Client: A glutamate on my target, a bacterial winged helix DNA-binding protein, sits among basic side chains from my minibinder. What surrounds it?

Target: MMTDLIYNHVERLGELLRVDARQCGAEFGLLPVQLEALHYLSICNRYSDTPMAVSEYLGQTKGTVSQTLKVLEKKALLQKVADTADKRVTHLRVTEAGQQLLQQLIPSPMFVKACAHLSAAEQQHVSAALKLLLTGFLSANQMKSFGICRSCRHNRETEDGYFCNLLQQPLSAEDAELICKEHERQ

Starting binder: MSLLSFMYQFIRLLGKAINPDADAADEAEADGDDELANMTPAQLRQRRRYRALQRIQALLDRQ

This is the structural model for those sequences.
Amino acid sequence: MMTDLIYNHVERLGELLRVDARQCGAEFGLLPVQLEALHYLSICNRYSDTPMAVSEYLGQTKGTVSQTLKVLEKKALLQKVADTADKRVTHLRVTEAGQQLLQQLIPSPMFVKACAHLSAAEQQHVSAALKLLLTGFLSANQMKSFGICRSCRHNRETEDGYFCNLLQQPLSAEDAELICKEHERQ
Amino acid sequence: MSLLSFMYQFIRLLGKAINPDADAADEAEADGDDELANMTPAQLRQRRRYRALQRIQALLDRQ
Repeated sequence: MMTDLIYNHVERLGELLRVDARQCGAEFGLLPVQLEALHYLSICNRYSDTPMAVSEYLGQTKGTVSQTLKVLEKKALLQKVADTADKRVTHLRVTEAGQQLLQQLIPSPMFVKACAHLSAAEQQHVSAALKLLLTGFLSANQMKSFGICRSCRHNRETEDGYFCNLLQQPLSAEDAELICKEHERQ
Repeated sequence: MSLLSFMYQFIRLLGKAINPDADAADEAEADGDDELANMTPAQLRQRRRYRALQRIQALLDRQ
């Protein structure tokens, strides 16, 4: 009974935000999946910024990702950078224009306006309720996830930052707060 | 990540998890992957749900 109400709220809110994201992205010639790819690339670490990592994160085909990246590059929202050690690897960097666009659209203006009447305490209560609900979903699905390097079991602290034991690479303090495709929970 | 950004992305992705078919048309337009071409509608729904939940967990880890 209360579970049915929670389900309905999430479904209704999710649909509102889905429609809103499509409308907002359309103003810039972007589909929701293209905007999501750009957002991922803005929060992933430098070892997870490849087309393959985008495909894994979004659950999209290589073809869909390829088309998404072409659109984003054509609009100057990201740029491709060849890896210095392995030219077969392509890194995807969000441009300043891409960062500015993400700041405009995530969270959307409609969402910001909808939350304007909520106090800081009310916003924290909503956030806590969402986290509690997520815990149940993840447990029920026994899920492997992307996560940040600082919470990864392969991460260790060093004098000057961090080190990833899986990738055998040093990580800055900034890197440790970025999403990694190889993340494993401690 | 700001609290509003977290709540926005969380709600949007949770909506995708419970209604994974809502964006199927966009995916079908650009999709050419052989693995996905052989999946049943039910398998595609489960894949979309799984990925949406994965993405929420990554955002929570970042908050």

Consultant: That is target Glu36, paired with binder Arg12, Lys16 and Arg55. The binder's first helix lies along a hydrophobic surface, its second faces target arginines, and its third reaches the target loop around Phe146. All structures and outcomes here come from computational prediction, with nothing measured in a laboratory.

Client: What does R51H do in the third helix?

Consultant: It is predicted to stabilize the complex and becomes the current lead. Histidine keeps arginine's hydrogen bond to the target's Glu56 backbone and its contact with Gly59, while adding Leu58. The compact ring may fit this helix end better than a long, flexible chain.

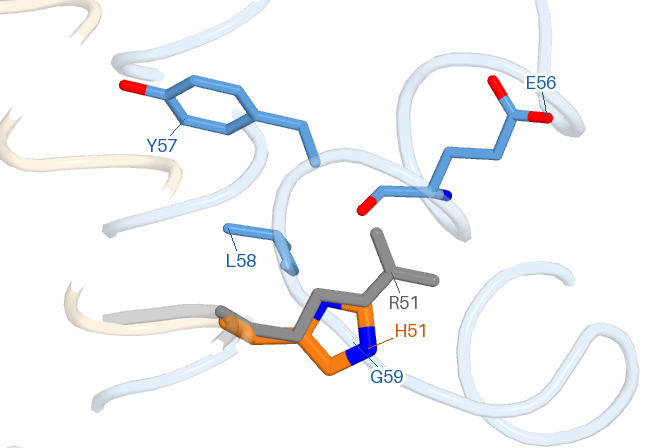
R51H, with the old side chain gray, the new one orange, and target Glu56, Tyr57, Leu58 and Gly59 blue. Dashes in these pictures mark polar contacts in a single prediction; the discussion ignores those that don't recur across predictions.

Client: And R47E, one turn earlier?

Consultant: The prediction is that it destabilizes the complex, so Arg47 stays. Arginine rests against target Gly59 and hydrogen-bonds to its backbone, whereas glutamate finds no lasting partner. The reversed charge may matter more than the lost contact, since backbone carbonyls offer a carboxylate nothing to bond with.

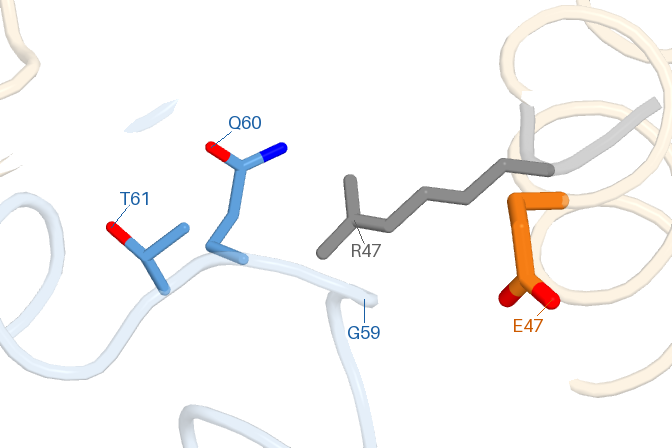
R47E beside target Gly59, Gln60 and Thr61.

Client: How about Y8L+Q63D, in the first helix and at the tail?

Consultant: This variant is predicted to destabilize the complex greatly and is dropped. Leucine retains the target's Leu17, Pro107 and Phe111 but loses tyrosine's reach to Ile106 and Ser108. Asp63 gains a salt bridge to target Lys131, while binder Phe6 loses contact with that lysine. Neither mutation can be blamed alone.

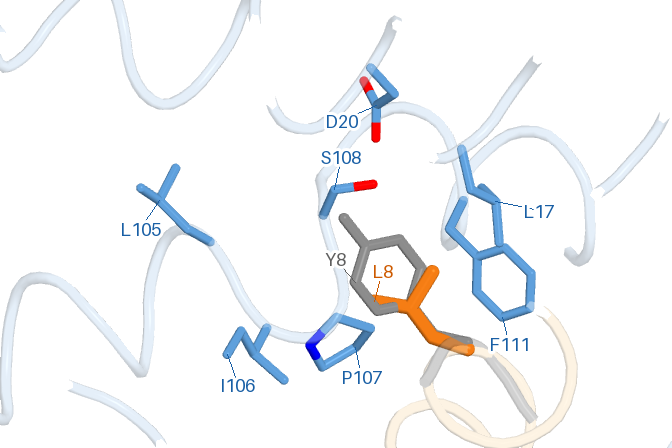
Y8L among target Leu17, Ile106, Pro107, Ser108 and Phe111.

Client: What happens with M7F+L36T?

Consultant: A large destabilization is predicted, and the current lead stands. Met7 nestles among target Phe111, Val126 and Leu130, while Leu36, in a binder loop, touches target Thr61. The variant cannot be placed reliably, so its contacts are unknown. A rigid ring might crowd the space that flexible methionine fills, but the loop mutation could also contribute.

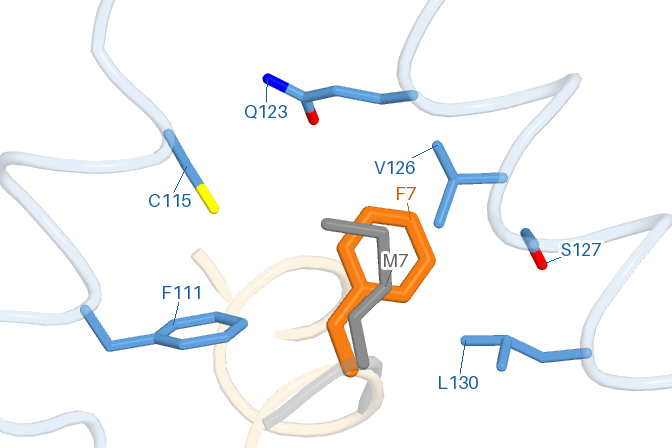
M7F with target Phe111, Gln123, Val126, Ser127 and Leu130.

Client: And L3V+A17L, at opposite ends of the first helix?

Consultant: Together they are predicted to stabilize the complex, and both join the current lead. Valine keeps target Gln123 but gives up Gln124. Binder Leu17 reaches target Phe137, where alanine had no steady contact, and binder Ile18 lets go of that ring. Better hydrophobic coverage is a plausible reason, though neither mutation is isolated.

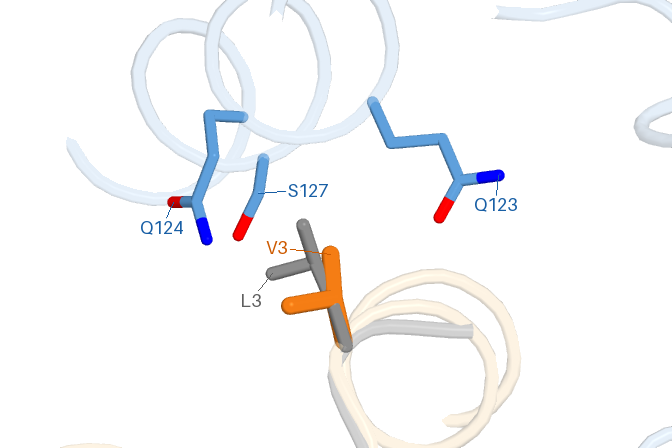
L3V near target Gln123, Gln124 and Ser127.

Client: What about H51F+R62S in the third helix?

Consultant: Predicted stability is about the same, so neither is kept. Phenylalanine still lies against target Leu58 and Gly59 but cannot hydrogen-bond to Glu56. Serine retains target Ile148 while losing arginine's contacts with Ile43, Glu177 and Ile179. Those interactions seem dispensable, unless the mutations offset each other.

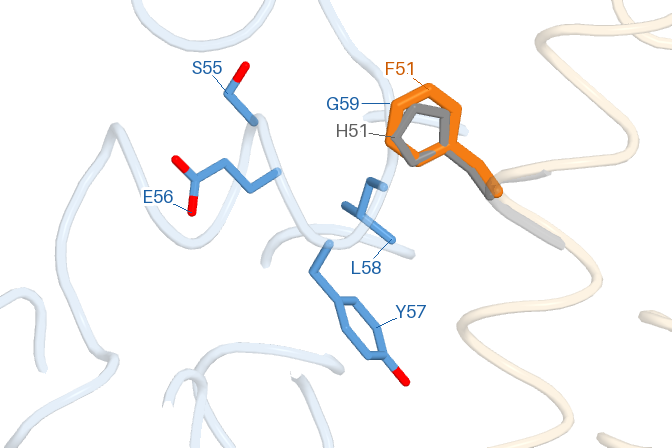
H51F alongside target Glu56, Tyr57, Leu58 and Gly59.

Client: How does D31N+Q63I fare, outside the helices?

Consultant: It makes no clear difference to the modelled complex and is set aside. Asparagine stays against target Thr64 without aspartate's hydrogen bonds to Thr61 and Thr64. At the tail, isoleucine trades a hydrogen bond to target Ser127 for contact with Lys131. Such bonds may be worth little where water competes for them.

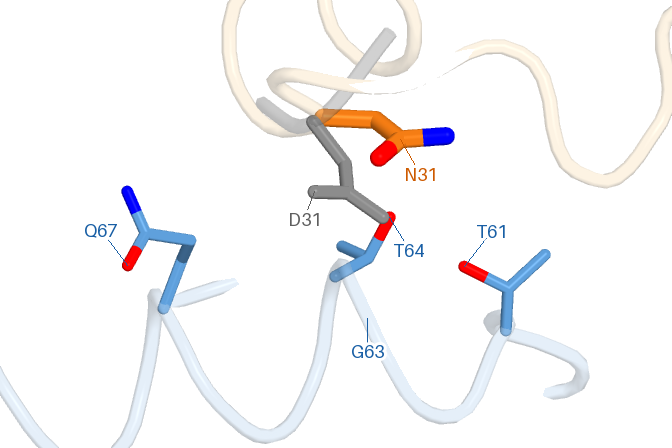
D31N with target Thr61, Gly63, Thr64 and Gln67.

Client: R12Q+E29K alters charges on the first and second helices. What follows?

Consultant: The complex is predicted to be about as stable, leaving the current lead in place. Gln12 keeps target Leu17 but loses Arg18 and the salt bridge to Glu36. Lys29 loses both the bridge to target Arg22 and contact with Leu31. These ion pairs may barely repay the cost of shedding water.

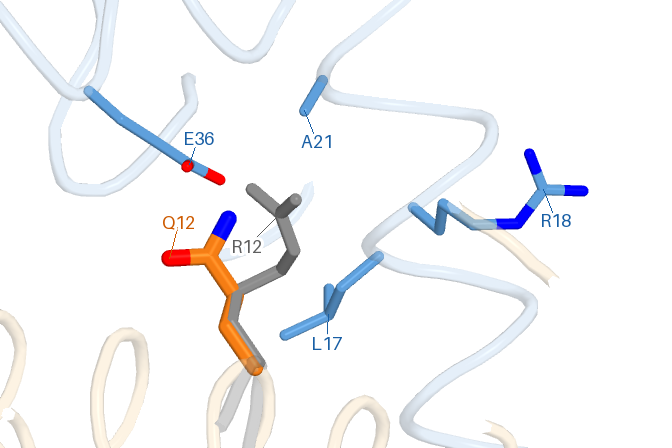
R12Q near target Leu17, Arg18, Ala21 and Glu36.

Client: And F10A+Q54I, on the first and third helices?

Consultant: This pair is predicted to stabilize the complex and is carried forward. Alanine still touches target Leu130 and Leu134, as phenylalanine did, and binder Phe6 now reaches Leu134 too. Isoleucine gives up glutamine's hydrogen bonds to target Glu56 and Ser145, keeps Phe146, and adds Tyr57 and Met143. That largely nonpolar patch may prefer a hydrocarbon side chain, although the gain belongs to the pair.

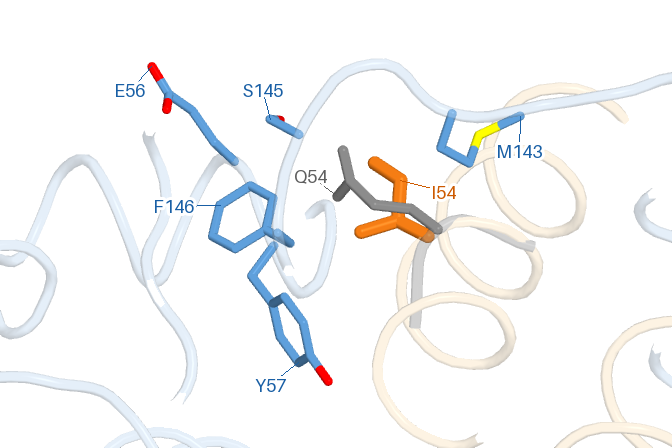
Q54I among target Glu56, Tyr57, Met143, Ser145 and Phe146.

Client: What does G32D do in the binder's loop?

Consultant: It leaves predicted stability essentially unchanged, so glycine stays. Glycine only grazes target Thr64, and aspartate makes no persistent contact, which suggests that its charge is left to the solvent.

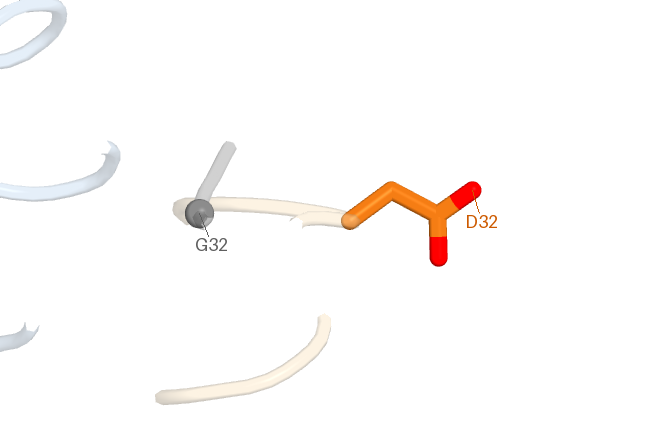
G32D, with the old binder laid onto the new pose and no target residue close enough to draw.

Client: What about R47S+Q63Y?

Consultant: It is predicted neither to stabilize nor to destabilize the complex, and is not adopted. Serine loses arginine's hydrogen bond to target Gly59 and only brushes that residue, while tyrosine turns a faint contact with target Ser127 into a hydrogen bond. Compared with R47E, this hints that binder position 47 accepts a neutral residue more readily than an acid, though the backgrounds differ.

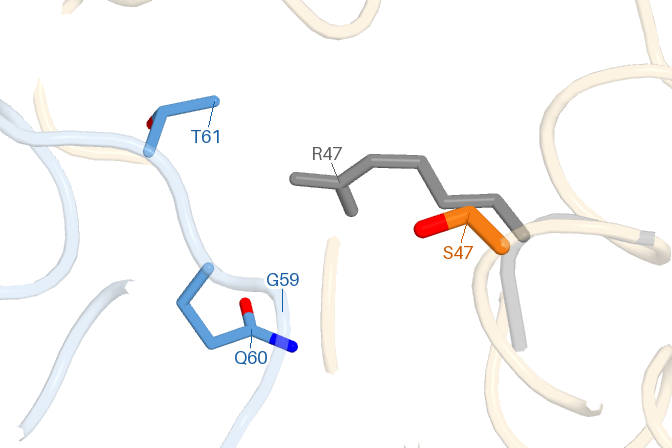
R47S beside target Gly59, Gln60 and Thr61.

Client: And Y8L+D31Y?

Consultant: Computed stability hardly moves, and the current lead remains. Leucine again loses target Ile106 and Ser108 while holding Leu17, Pro107 and Phe111. Tyr31 meets target Thr61 and Thr64, whereas aspartate touched Gln67. Y8L is therefore not always costly. The earlier drop may reflect Q63D or the different background, or Tyr31 may compensate here.

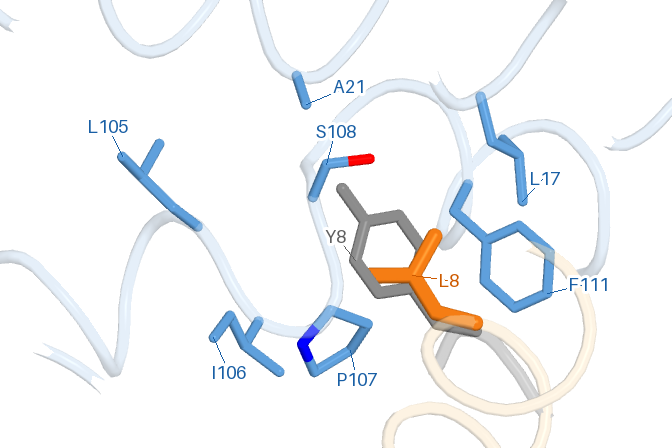
Y8L with target Leu17, Ala21, Ile106, Pro107, Ser108 and Phe111.

Client: How does A58L affect things in the third helix?

Consultant: The predicted effect is neutral, so alanine is retained. Leucine keeps target Tyr57 and Ile179 and adds Phe146 and Gly147, with a hydrogen bond between its backbone and that of Phe146. Binder Ile54, Leu60 and Asp61 all give up some contact, which may cancel the benefit.

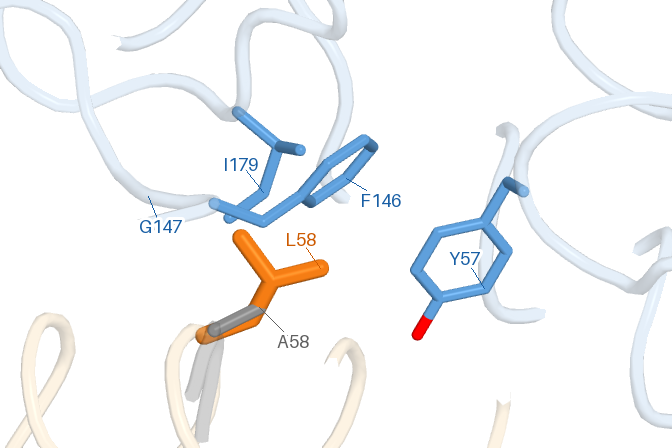
A58L among target Tyr57, Phe146, Gly147 and Ile179.

Client: What comes of L53T+Q63Y?

Consultant: No appreciable shift in stability is predicted, and neither mutation is kept. Leu53 lies against target Phe137, Leu138, Asn141 and Met143, whereas the smaller threonine only skims Leu138 and Gln142. Tyr63 again bonds to target Ser127. The contacts do not explain why losing that packing costs so little.

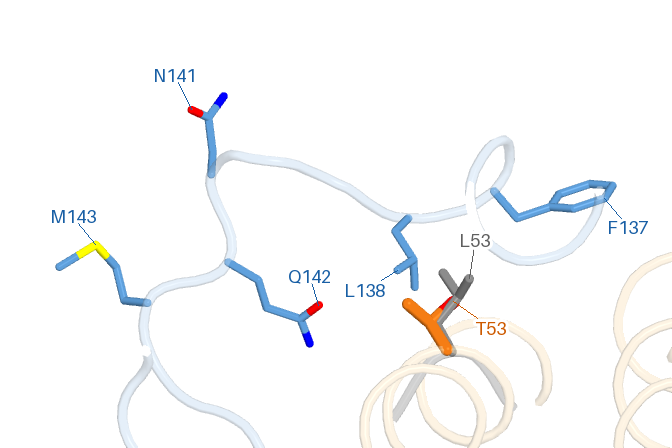
L53T near target Phe137, Leu138, Asn141, Gln142 and Met143.

Client: And Q9E+K16R on the first helix?

Consultant: This variant is level with the current lead in predicted stability and does not replace it. Glutamate exchanges glutamine's contact with target Ile106 for a glancing one with His39. Arginine preserves lysine's salt bridge to target Glu36, so either positive side chain appears to serve.

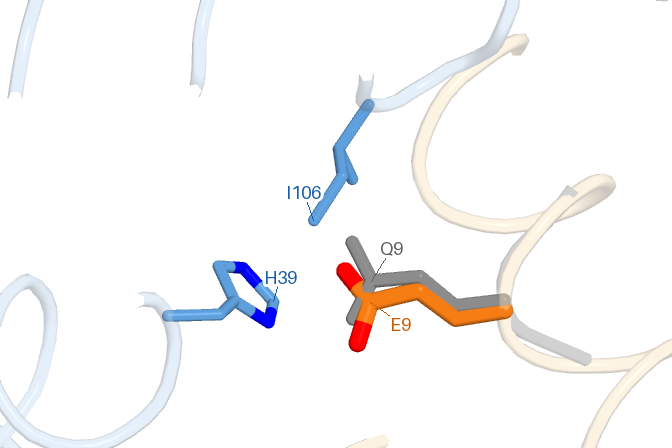
Q9E with target His39 and Ile106.

Client: What does E29A do by itself?

Consultant: The modelled complex is about equally stable, and Glu29 stays. Alanine loses the salt bridge to target Arg22 and most of the contact with Leu31. As a single mutation, it gives cleaner evidence that this bridge adds little.

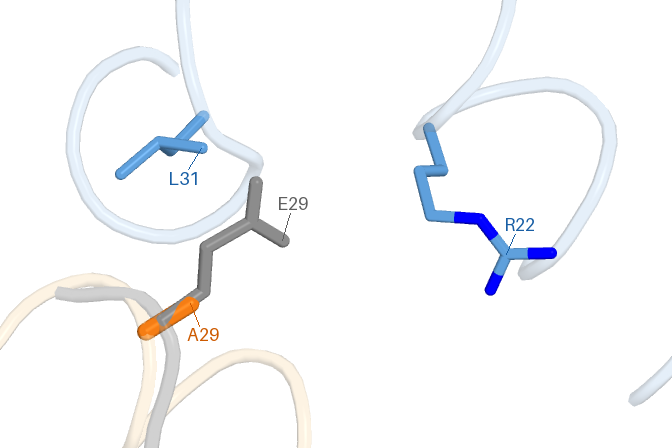
E29A beside target Arg22 and Leu31.

Client: How about L17F on the binder?

Consultant: Stability is expected to stay much the same, so leucine remains. Both side chains rest on target Phe137, and an aromatic partner apparently offers that ring no more than an aliphatic one does.

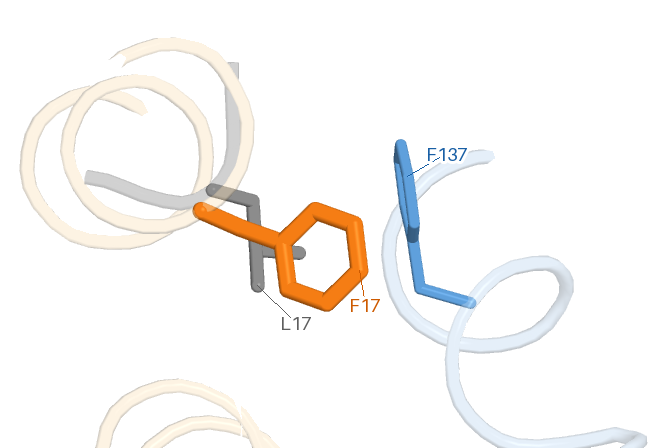
L17F next to target Phe137.

Client: And A25D in the second helix?

Consultant: It has no evident effect on predicted stability and is left out. Neither alanine nor aspartate engages the target steadily. Binder Glu29 loses its bridge to target Arg22, again without apparent cost.

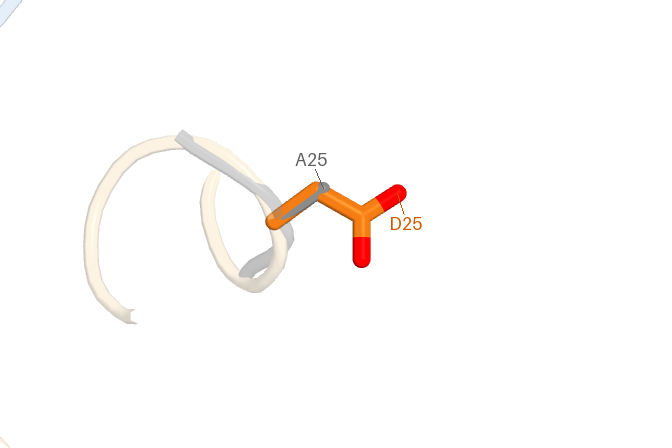
A25D, with no target residue near enough to be drawn.

Client: Which design comes out best overall?

Consultant: The one carrying L3V+F10A+A17L+R51H+Q54I. It is predicted to form a far more stable complex than the starting binder, and its interface is modelled with confidence.

Its sequence: MSVLSFMYQAIRLLGKLINPDADAADEAEADGDDELANMTPAQLRQRRRYHALIRIQALLDRQ

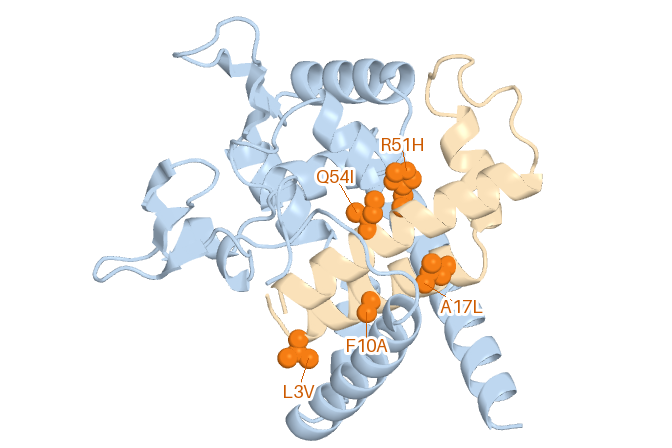
The whole final complex, with the target pale blue, the binder pale orange and side chains that differ from the start as orange spheres.

Client: So what does this target want from a binder?

Consultant: The predictions favor a hydrophobic face on the first helix, with binder Met7, Tyr8, Ile11 and Leu14 covering the target surface around Leu17, Phe111, Leu130 and Leu134. On the binder, valine at 3 and alanine at 10 suffice, and leucine or phenylalanine at 17 reaches target Phe137.

On the third helix, they favor histidine over arginine at 51, beside target Leu58 and Gly59, and isoleucine at 54, against target Tyr57, Met143 and Phe146. Only His51 earns its place through a single mutation. Binder Lys16 and Arg55 supply positive charge near target Glu36, and binder Asp61 hydrogen-bonds to target Ser151 and His183, though no variant removes those charges.

The predictions argue against glutamate at binder position 47 and against the combinations M7F+L36T and Y8L+Q63D. They show little return from adjusting the second helix's charges or the adjoining loop, or from adding bulk at 58, so an extra contact alone is a poor reason to keep a mutation.